The starting design is a nanobody modelled against a helical surface of a PucR family transcriptional regulator from Mycobacteriales.

Target: MPLVLVHAPDAARGLAEAVLGPVLELPGEDRDTLLETLDQWFDCGGSNTEVAQRLNYHRNTIHQRLRRIETLTGRRCADPKSAAELYIALRAIRLDS

Starting nanobody: QVQLQESGGGLVQAGGSLRLSCAASGRTDSIRFMGWFRQAPGKEREFVAAIRWGTDSTYDADSVKGRFAISRDNAKNTVYLQMNSLKPEDTAVYYCAAGLTIGSTRDESNYDYWGQGTQVTVSS

Backbone model:
């Protein structure tokens, strides 16, 4: 649990909306697919191959989903600062639900 | 703990315009987003438009895109729905709603408080 989520929950919620809002607005199956892909990407240490294996998809499918998240959010997964914002936003969504 | 009051509904000819207002009162500091839904006779209630409080990002249903615009007046805790180029199929009761948790603004289950609704009737 990132300490920011405990000590500044309103700011964490604001970041989640600013960063992942466009993903949250997708139709339910599409939204859930992208959020699950992002969850697994962090759990797999940024390995698209491992995510694809866990979710039983081709690696190109995982790559396309991550690219779509990047397009929607304006954050690049390969950029450490962007990945940190994506991670905190994702954790705030999961904690709030 | 949040009260919502719609106003601005009425009768209008096709091609006309209306502006709906929704005033929020009570514990409004927890609002994450506000939106408009509508329900035509015999149909399910459907999403129309929403605005996120923190970012002012707006979202609208495909059926109203380019015709309706949601906005807000932060100083008055009031959300507006400007409805232009109205069609008879826009006839419905329009509901204002507020969501207090993070979630999709399009999903009515994410809205915690609802207004009483205001009738909009578009004649041909």
């Amino acid at each position: 649990m990132p300490l920011v989520l405990v000590h500044a929950p309103d700011a964490a919620r604001g970041l989640a909306e600013a960063v992942l809002g466009p993903v949250l607005e997708l139709p339910g199956e599409d939204r859930d697919t992208l959020l699950e892909t992002l969850d697994q990407w962090f759990d797999c240490g940024g390995s698209n191959t491992e995510v694809a294996q866990r979710l039983n998809y081709h690696r190109n499918t995982i790559h396309q989903r991550l690219r779509r998240i990047e397009t929607l959010t304006g954050r690049r997964c390969a950029d450490p600062k962007s990945a940190a914002e994506l991670y905190i936003a994702l954790r705030a969504i999961r904690l709030d639900s | 703990q949040v009260q919502l009051q719609e106003s601005g509904g009425g009768l209008v000819q096709a091609g006309g315009s209306l502006r709906l207002s929704c005033a929020a009162s009570g514990r409004t500091d927890s609002i994450r987003f506000m939106g408009w839904f509508r329900q035509a006779p015999g149909k399910e209630r459907e999403f129309v438009a929403a605005i996120r409080w923190g970012t002012d990002s707006t979202y609208d249903a495909d059926s109203v895109k380019g015709r309706f615009a949601i906005s807000r007046d932060n100083a008055k805790n009031t959300v507006y729905l400007q409805m232009n180029s109205l069609k008879p199929e826009d006839t419905a009761v329009y509901y204002c709603a507020a969501g207090l948790t993070i979630g999709s603004t399009r999903d009515e289950s994410n809205y915690d408080y609802w207004g009483q609704g205001t009738q909009v009737t578009v004649s041909s």

Numbering runs sequentially along each chain, without an antibody scheme. In CDR1, Arg32 lies against target Arg13 and forms a salt bridge with target Glu17. In CDR2, Arg52 pairs with target Glu17 and Glu25, while Thr55 and Tyr59 rest on target Ala18 and Glu25, respectively. In CDR3, Ile102 meets target Arg13 and Asp96, and Thr105 hydrogen-bonds to target Glu25.

Each round modifies the parent sequence, the best design so far. All structures and effects come from computational prediction, and none is confirmed by experiment.

## Round 1

Gly103Ser adds a small side chain where CDR3 grazes target Leu24 and Glu25. Predicted binding is essentially unchanged, and the parent sequence stays. Serine remains just as peripheral, and a new salt bridge from binder Arg106 to target Glu25 brings no evident benefit.

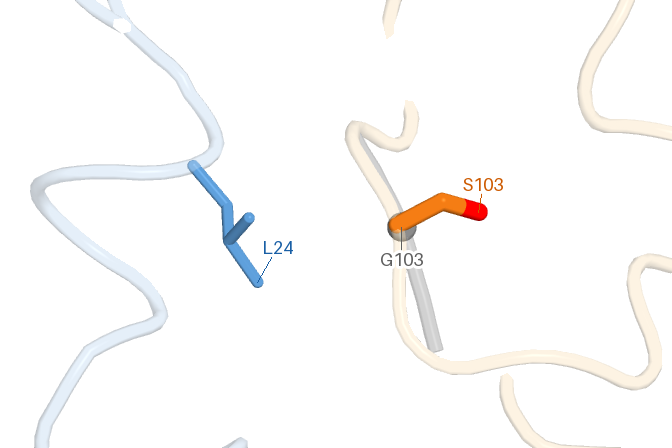
Gly103Ser beside target Leu24, with the old side chain gray, the new one orange and the target blue. Dashes in these pictures mark polar contacts in a single prediction; only those that persist from model to model count as bonds in the text.

## Round 2

Thr55Val and Thr105Val, together with Gly103Ser, remove the hydroxyls from the threonines facing target Ala18 and Glu25. The modelled interaction gets weaker. No reliable pose emerges, though losing Thr105's side-chain hydrogen bond is a plausible cost.

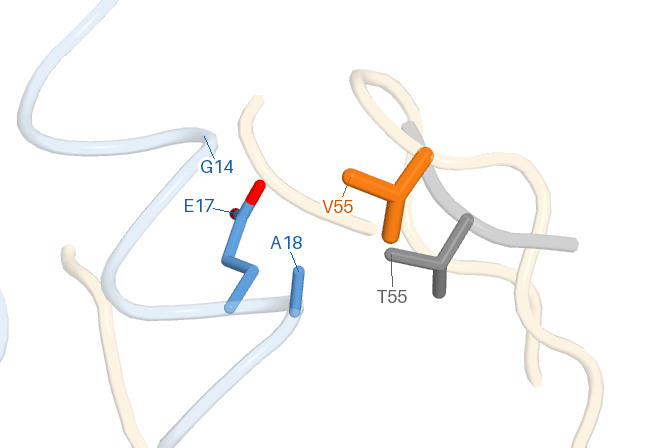
Thr55Val near target Gly14, Glu17 and Ala18.

## Round 3

Thr55Trp adds bulk over target Ala18, Ile102Arg adds charge beside target Arg13 and Asp96, and Gly103Ser accompanies them. Predicted affinity falls. The binder's placement is uncertain, so crowding by tryptophan and repulsion between arginines are only possibilities.

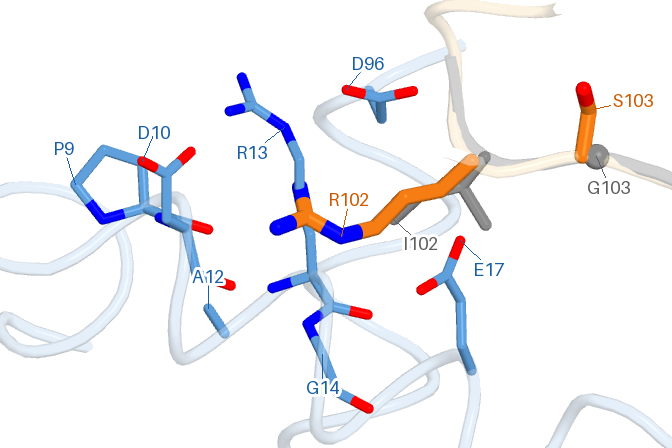
Ile102Arg and Gly103Ser laid onto the parent's pose, near target Arg13, Glu17 and Asp96.

## Round 4

Trp53Leu changes a CDR2 residue with no consistent target contact, alongside Gly103Ser and Thr105Val next to target Glu25. The result is a predicted loss, without a dependable pose. Thr105Val, shared with round 2, is again a suspect.

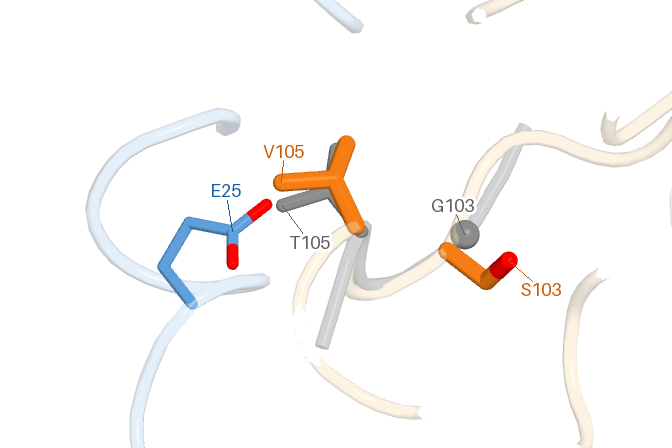
Thr105Val and Gly103Ser beside target Glu25.

## Round 5

Trp53Leu and Gly103Ser now come with Thr55Val, at the contact with target Ala18. The modelled interface improves, and this becomes the parent sequence.

Val55 lies against both Glu17 and Ala18 of the target, while Leu53 stays uninvolved. Binder Arg106 gains a salt bridge to target Glu25, and binder Arg52 loses its bridge to Glu17. Valine may suit the alanine methyl and the glutamate's aliphatic stem, but its contribution is not isolated.

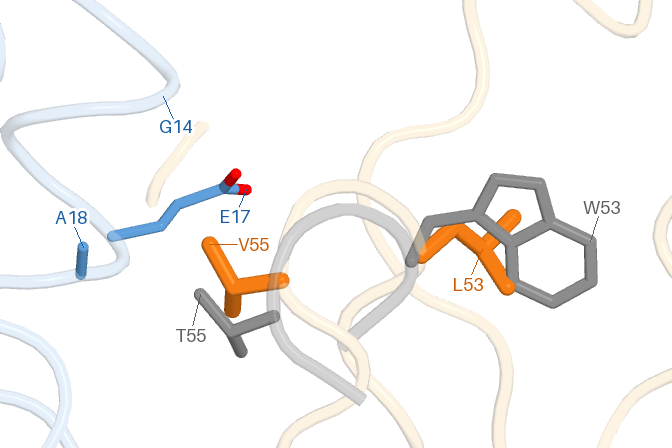
Thr55Val and Trp53Leu with target Gly14, Glu17 and Ala18.

## Round 6

Thr105Val alone alters a residue that holds target Glu25 through both backbone and side chain. Predicted binding is weaker. Valine keeps the packing and the backbone hydrogen bond but loses the side-chain bond, and a new one from binder Ser104 to Glu25 does not compensate. Since valine and threonine are nearly the same shape, the hydroxyl is probably what matters.

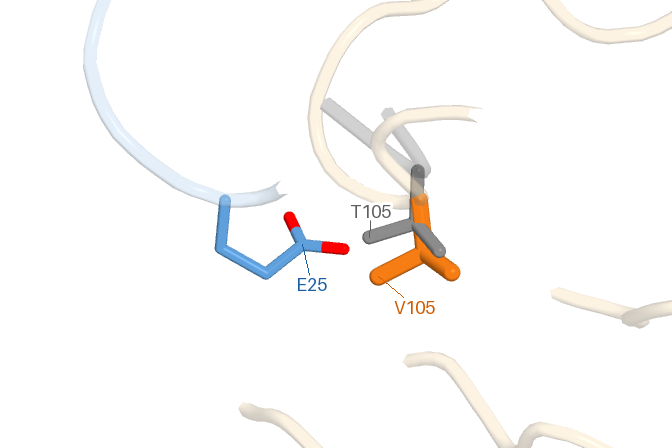
Thr105Val against target Glu25.

## Round 7

Val55Met lengthens the residue on target Glu17 and Ala18, Tyr59Asn removes the ring on target Glu25, and Leu100Val trims a CDR3 residue lacking a regular partner. Predicted affinity falls sharply. The complex cannot be placed reliably; disturbing both CDR2 contacts together may be too much.

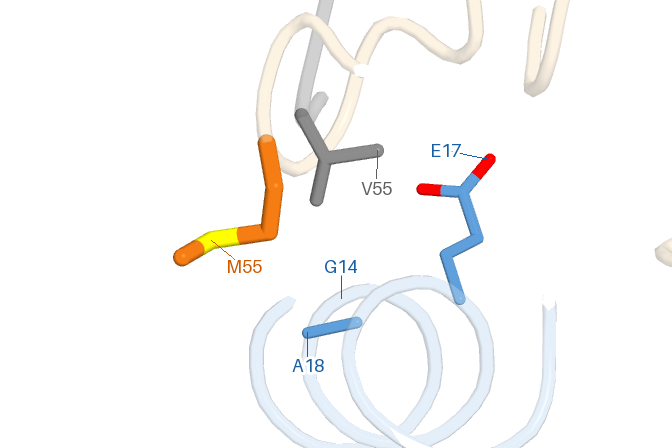
Val55Met near target Gly14, Glu17 and Ala18.

## Round 8

Tyr59Thr shortens the side chain on target Glu25, and Ile102Gln puts an amide where isoleucine meets target Arg13, Ala16 and Asp96. A large predicted loss follows. Reduced nonpolar packing is a reasonable guess, with no trustworthy pose to check it against.

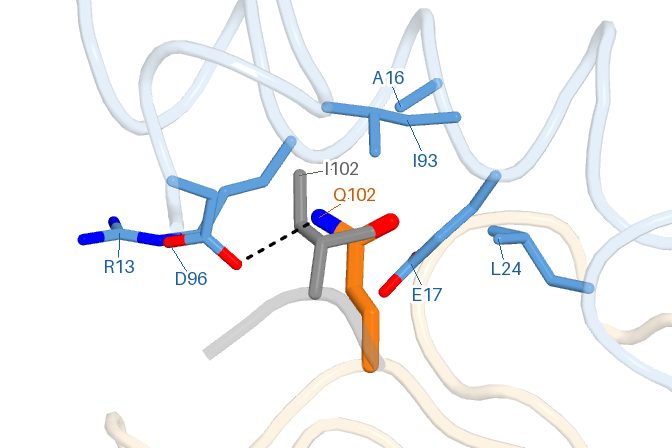
Ile102Gln among target Arg13, Ala16, Glu17, Leu24, Ile93 and Asp96.

## Round 9

Arg32Tyr replaces the CDR1 partner of target Arg13 and Glu17, while Tyr59His changes the ring on target Glu25. The modelled interface deteriorates badly, leaving the pose unresolved. Tyrosine cannot supply Arg32's salt bridge, although the histidine could also contribute.

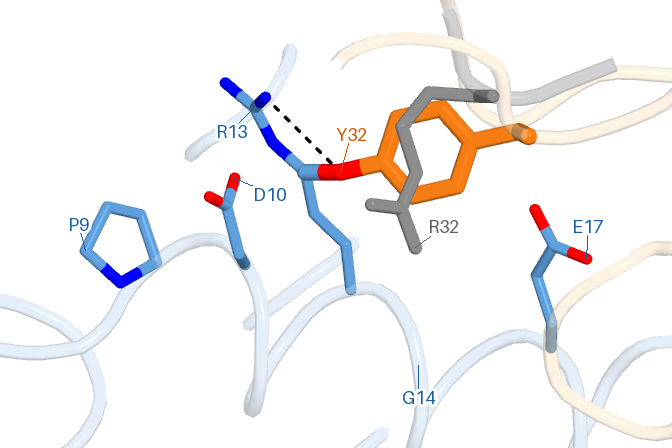
Arg32Tyr near target Asp10, Arg13 and Glu17.

## Round 10

Ser57Thr changes a CDR2 position without stable target contact, and Thr101Lys one in CDR3 that brushes target Asp96. Predicted affinity rises, and both swaps are kept.

Thr57 still has no partner, Lys101 only skims target Asp96 and Ser97, and binder Ser104 gains a hydrogen bond to target Glu25. Lysine may be attracted to the nearby aspartate, but the direct contacts explain little.

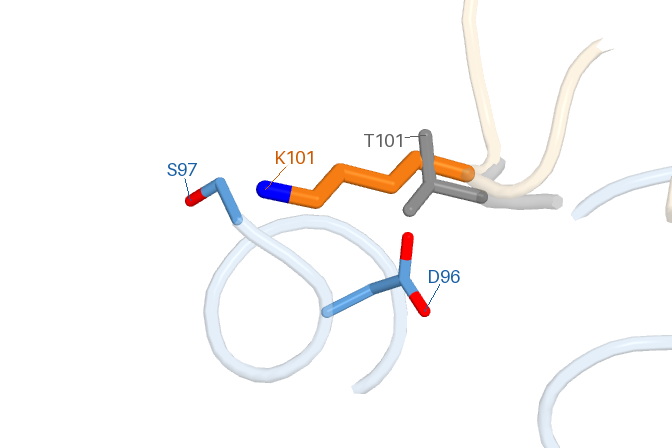
Thr101Lys beside target Asp96 and Ser97.

## Round 11

Arg52Ala removes the side chain that lies on target Glu17 and pairs with Glu25, while Lys101Gly and Ser103Thr alter glancing CDR3 contacts. The modelled interaction gets much weaker, and no convincing pose remains. Removing positive charge near acidic target residues is a likely cause, though the swaps cannot be separated.

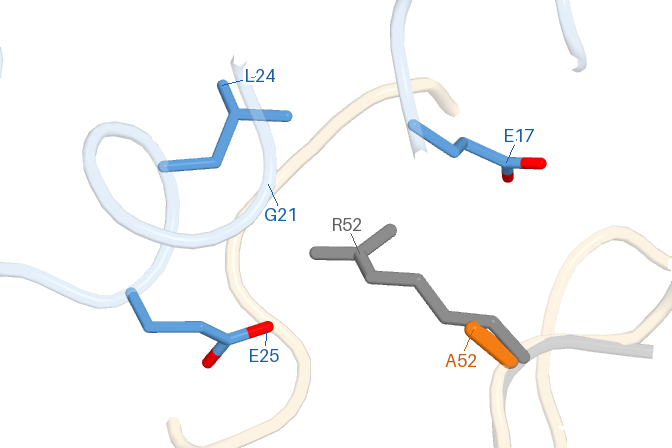
Arg52Ala laid onto the parent's pose, with target Glu17, Gly21, Leu24 and Glu25.

## Round 12

Gly54Ser adds a side chain where CDR2 just reaches target Glu17, Tyr59Leu replaces the ring on target Glu25, and Leu100Thr changes a residue with no lasting contact. This gives a predicted gain, and all three enter the parent sequence.

Ser54 hydrogen-bonds to target Glu17, which may help. Leu59 preserves the packing on target Glu25, so a ring seems unnecessary there. Binder Arg106 trades its salt bridge with Glu25 for a hydrogen bond to that residue's backbone.

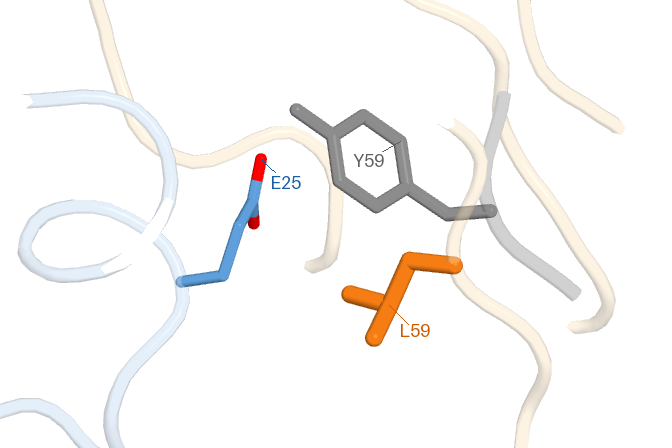
Tyr59Leu against target Glu25.

## Round 13

Ser104Arg puts a long, charged side chain in place of a small hydrogen-bond partner of target Glu25. Predicted affinity falls. Yet arginine lies along target Leu24, Glu25 and Leu26, bonding to the backbone of the latter two, and binder Ile102 now reaches Leu24. Losing the serine's bond and binder Arg106's backbone contact with Glu25 may outweigh these additions.

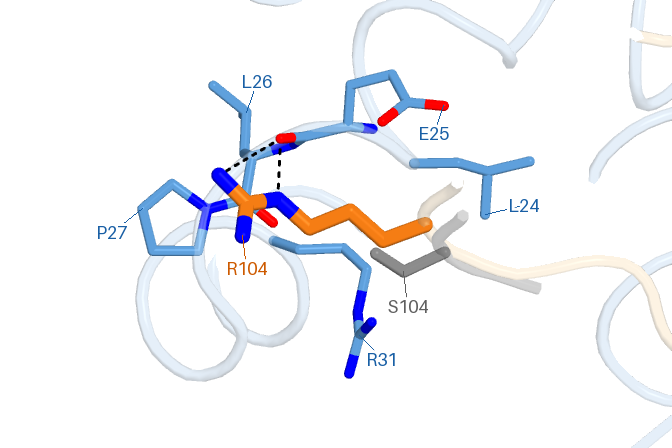
Ser104Arg with target Leu24, Glu25, Leu26, Pro27 and Arg31.

## Round 14

Gly99Ala adds a methyl at a CDR3 position with no persistent contact, and Thr105Ile removes the hydroxyl bonded to target Glu25. The modelled interface deteriorates.

Ile105 keeps only its backbone bond, and binder Leu59 loses contact with Glu25. Binder Thr100 gains a backbone bond to target Arg13, and binder Arg106 returns to its salt bridge. The result fits the need for a hydroxyl inferred in round 6, though Ala99 may share the blame.

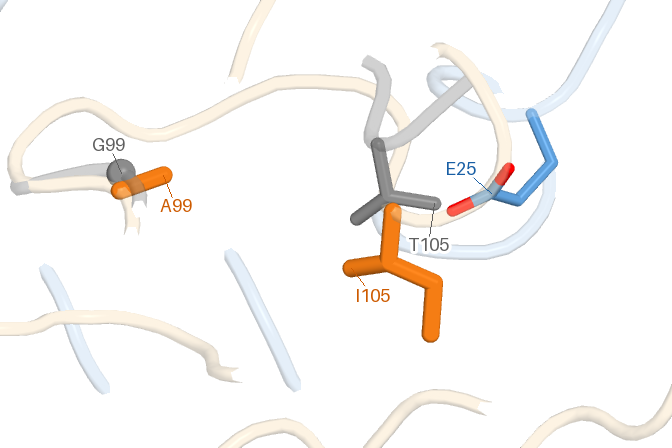
Thr105Ile and Gly99Ala with target Glu25.

## Round 15

Ser54Asn, Val55Lys and Thr105His enlarge the residues contacting target Glu17, Ala18 and Glu25, respectively. Predicted binding is far weaker. The geometry is too uncertain to read, but these positions may have room only for compact side chains.

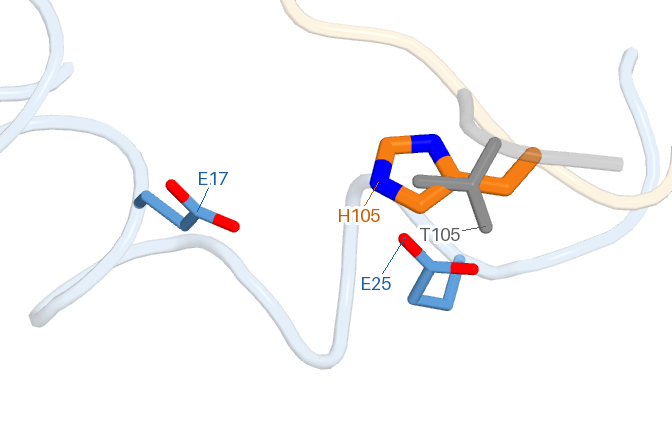
Thr105His with target Glu17 and Glu25.

## Round 16

Arg52Lys changes the salt-bridge partner of target Glu25, Ser54Asp makes the hydrogen-bond partner of target Glu17 acidic, and Ser103Asn enlarges a residue skirting target Leu24 and Glu25. The predicted loss is large.

The new contacts look attractive: Lys52 pairs with both glutamates, Asp54 pairs with target Arg13, and Asn103 bonds to target Arg31. However, binder Arg32 loses its bridge to Glu17, and binder Arg106 its bond to Glu25's backbone. The added acid may upset the existing charge network.

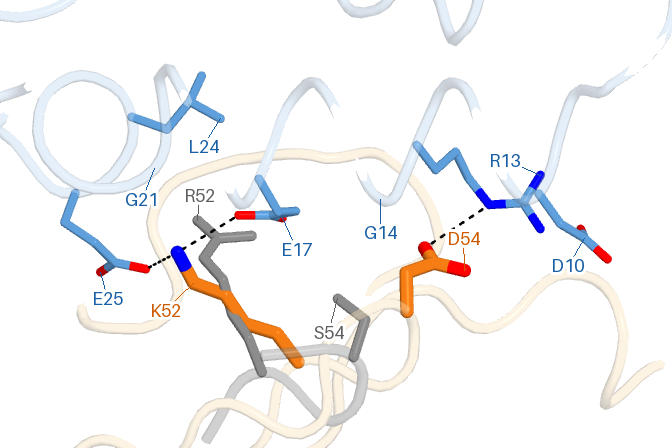
Arg52Lys and Ser54Asp near target Arg13, Glu17 and Glu25.

## Round 17

Ile102Leu moves the branch point of the side chain resting on target Arg13, Glu17 and Asp96. The modelled interaction gets stronger, and the swap is kept. Leucine retains those contacts and the backbone bond to Asp96 while also reaching target Ala92 and Ile93, suggesting a better fit to this nonpolar patch.

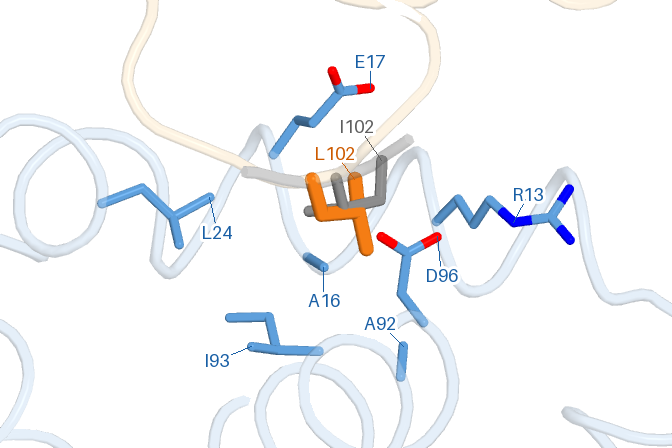
Ile102Leu among target Arg13, Glu17, Ala92, Ile93 and Asp96.

## What the target wants

The best design comes from round 17, with predicted binding far stronger than at the start. It carries Trp53Leu, Gly54Ser, Thr55Val, Ser57Thr, Tyr59Leu, Leu100Thr, Thr101Lys, Ile102Leu and Gly103Ser.

Final nanobody: QVQLQESGGGLVQAGGSLRLSCAASGRTDSIRFMGWFRQAPGKEREFVAAIRLSVDTTLDADSVKGRFAISRDNAKNTVYLQMNSLKPEDTAVYYCAAGTKLSSTRDESNYDYWGQGTQVTVSS

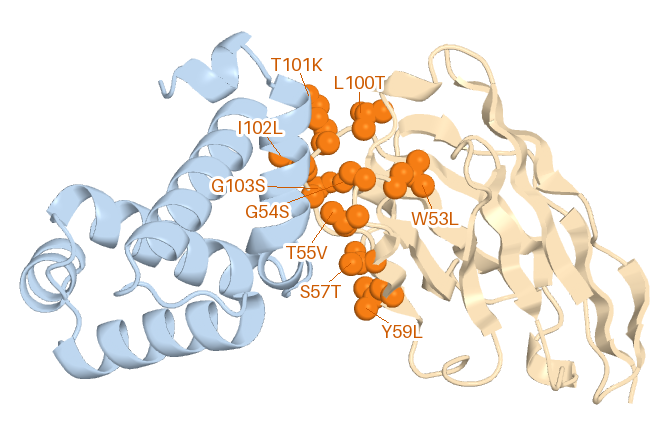
The final complex, with the target pale blue, the binder pale orange and side chains changed from the start as orange spheres.

The predictions favor a binder that surrounds target Glu17 and Glu25 with positive charges and small hydroxyl groups. Binder Arg32, Arg52 and Ser54 serve Glu17, while Arg52, Ser104 and Thr105 serve Glu25. Modest aliphatic side chains supply the packing: Val55 on target Ala18, Leu59 on target Glu25, and Leu102 between target Arg13, Ala92, Ile93 and Asp96. The evidence is cleanest for Leu102, Ser104 and Thr105, each tested by a single swap.

The predictions disfavor removing the hydroxyl at binder position 105 or placing arginine at 104. More tentatively, because those swaps come in groups, they argue against replacing Arg32 or Arg52, and against an acid at 54, bulk at 55, or polar replacements for the leucines at 59 and 102. Extra contacts tend not to pay when they disrupt the network around the target's glutamates.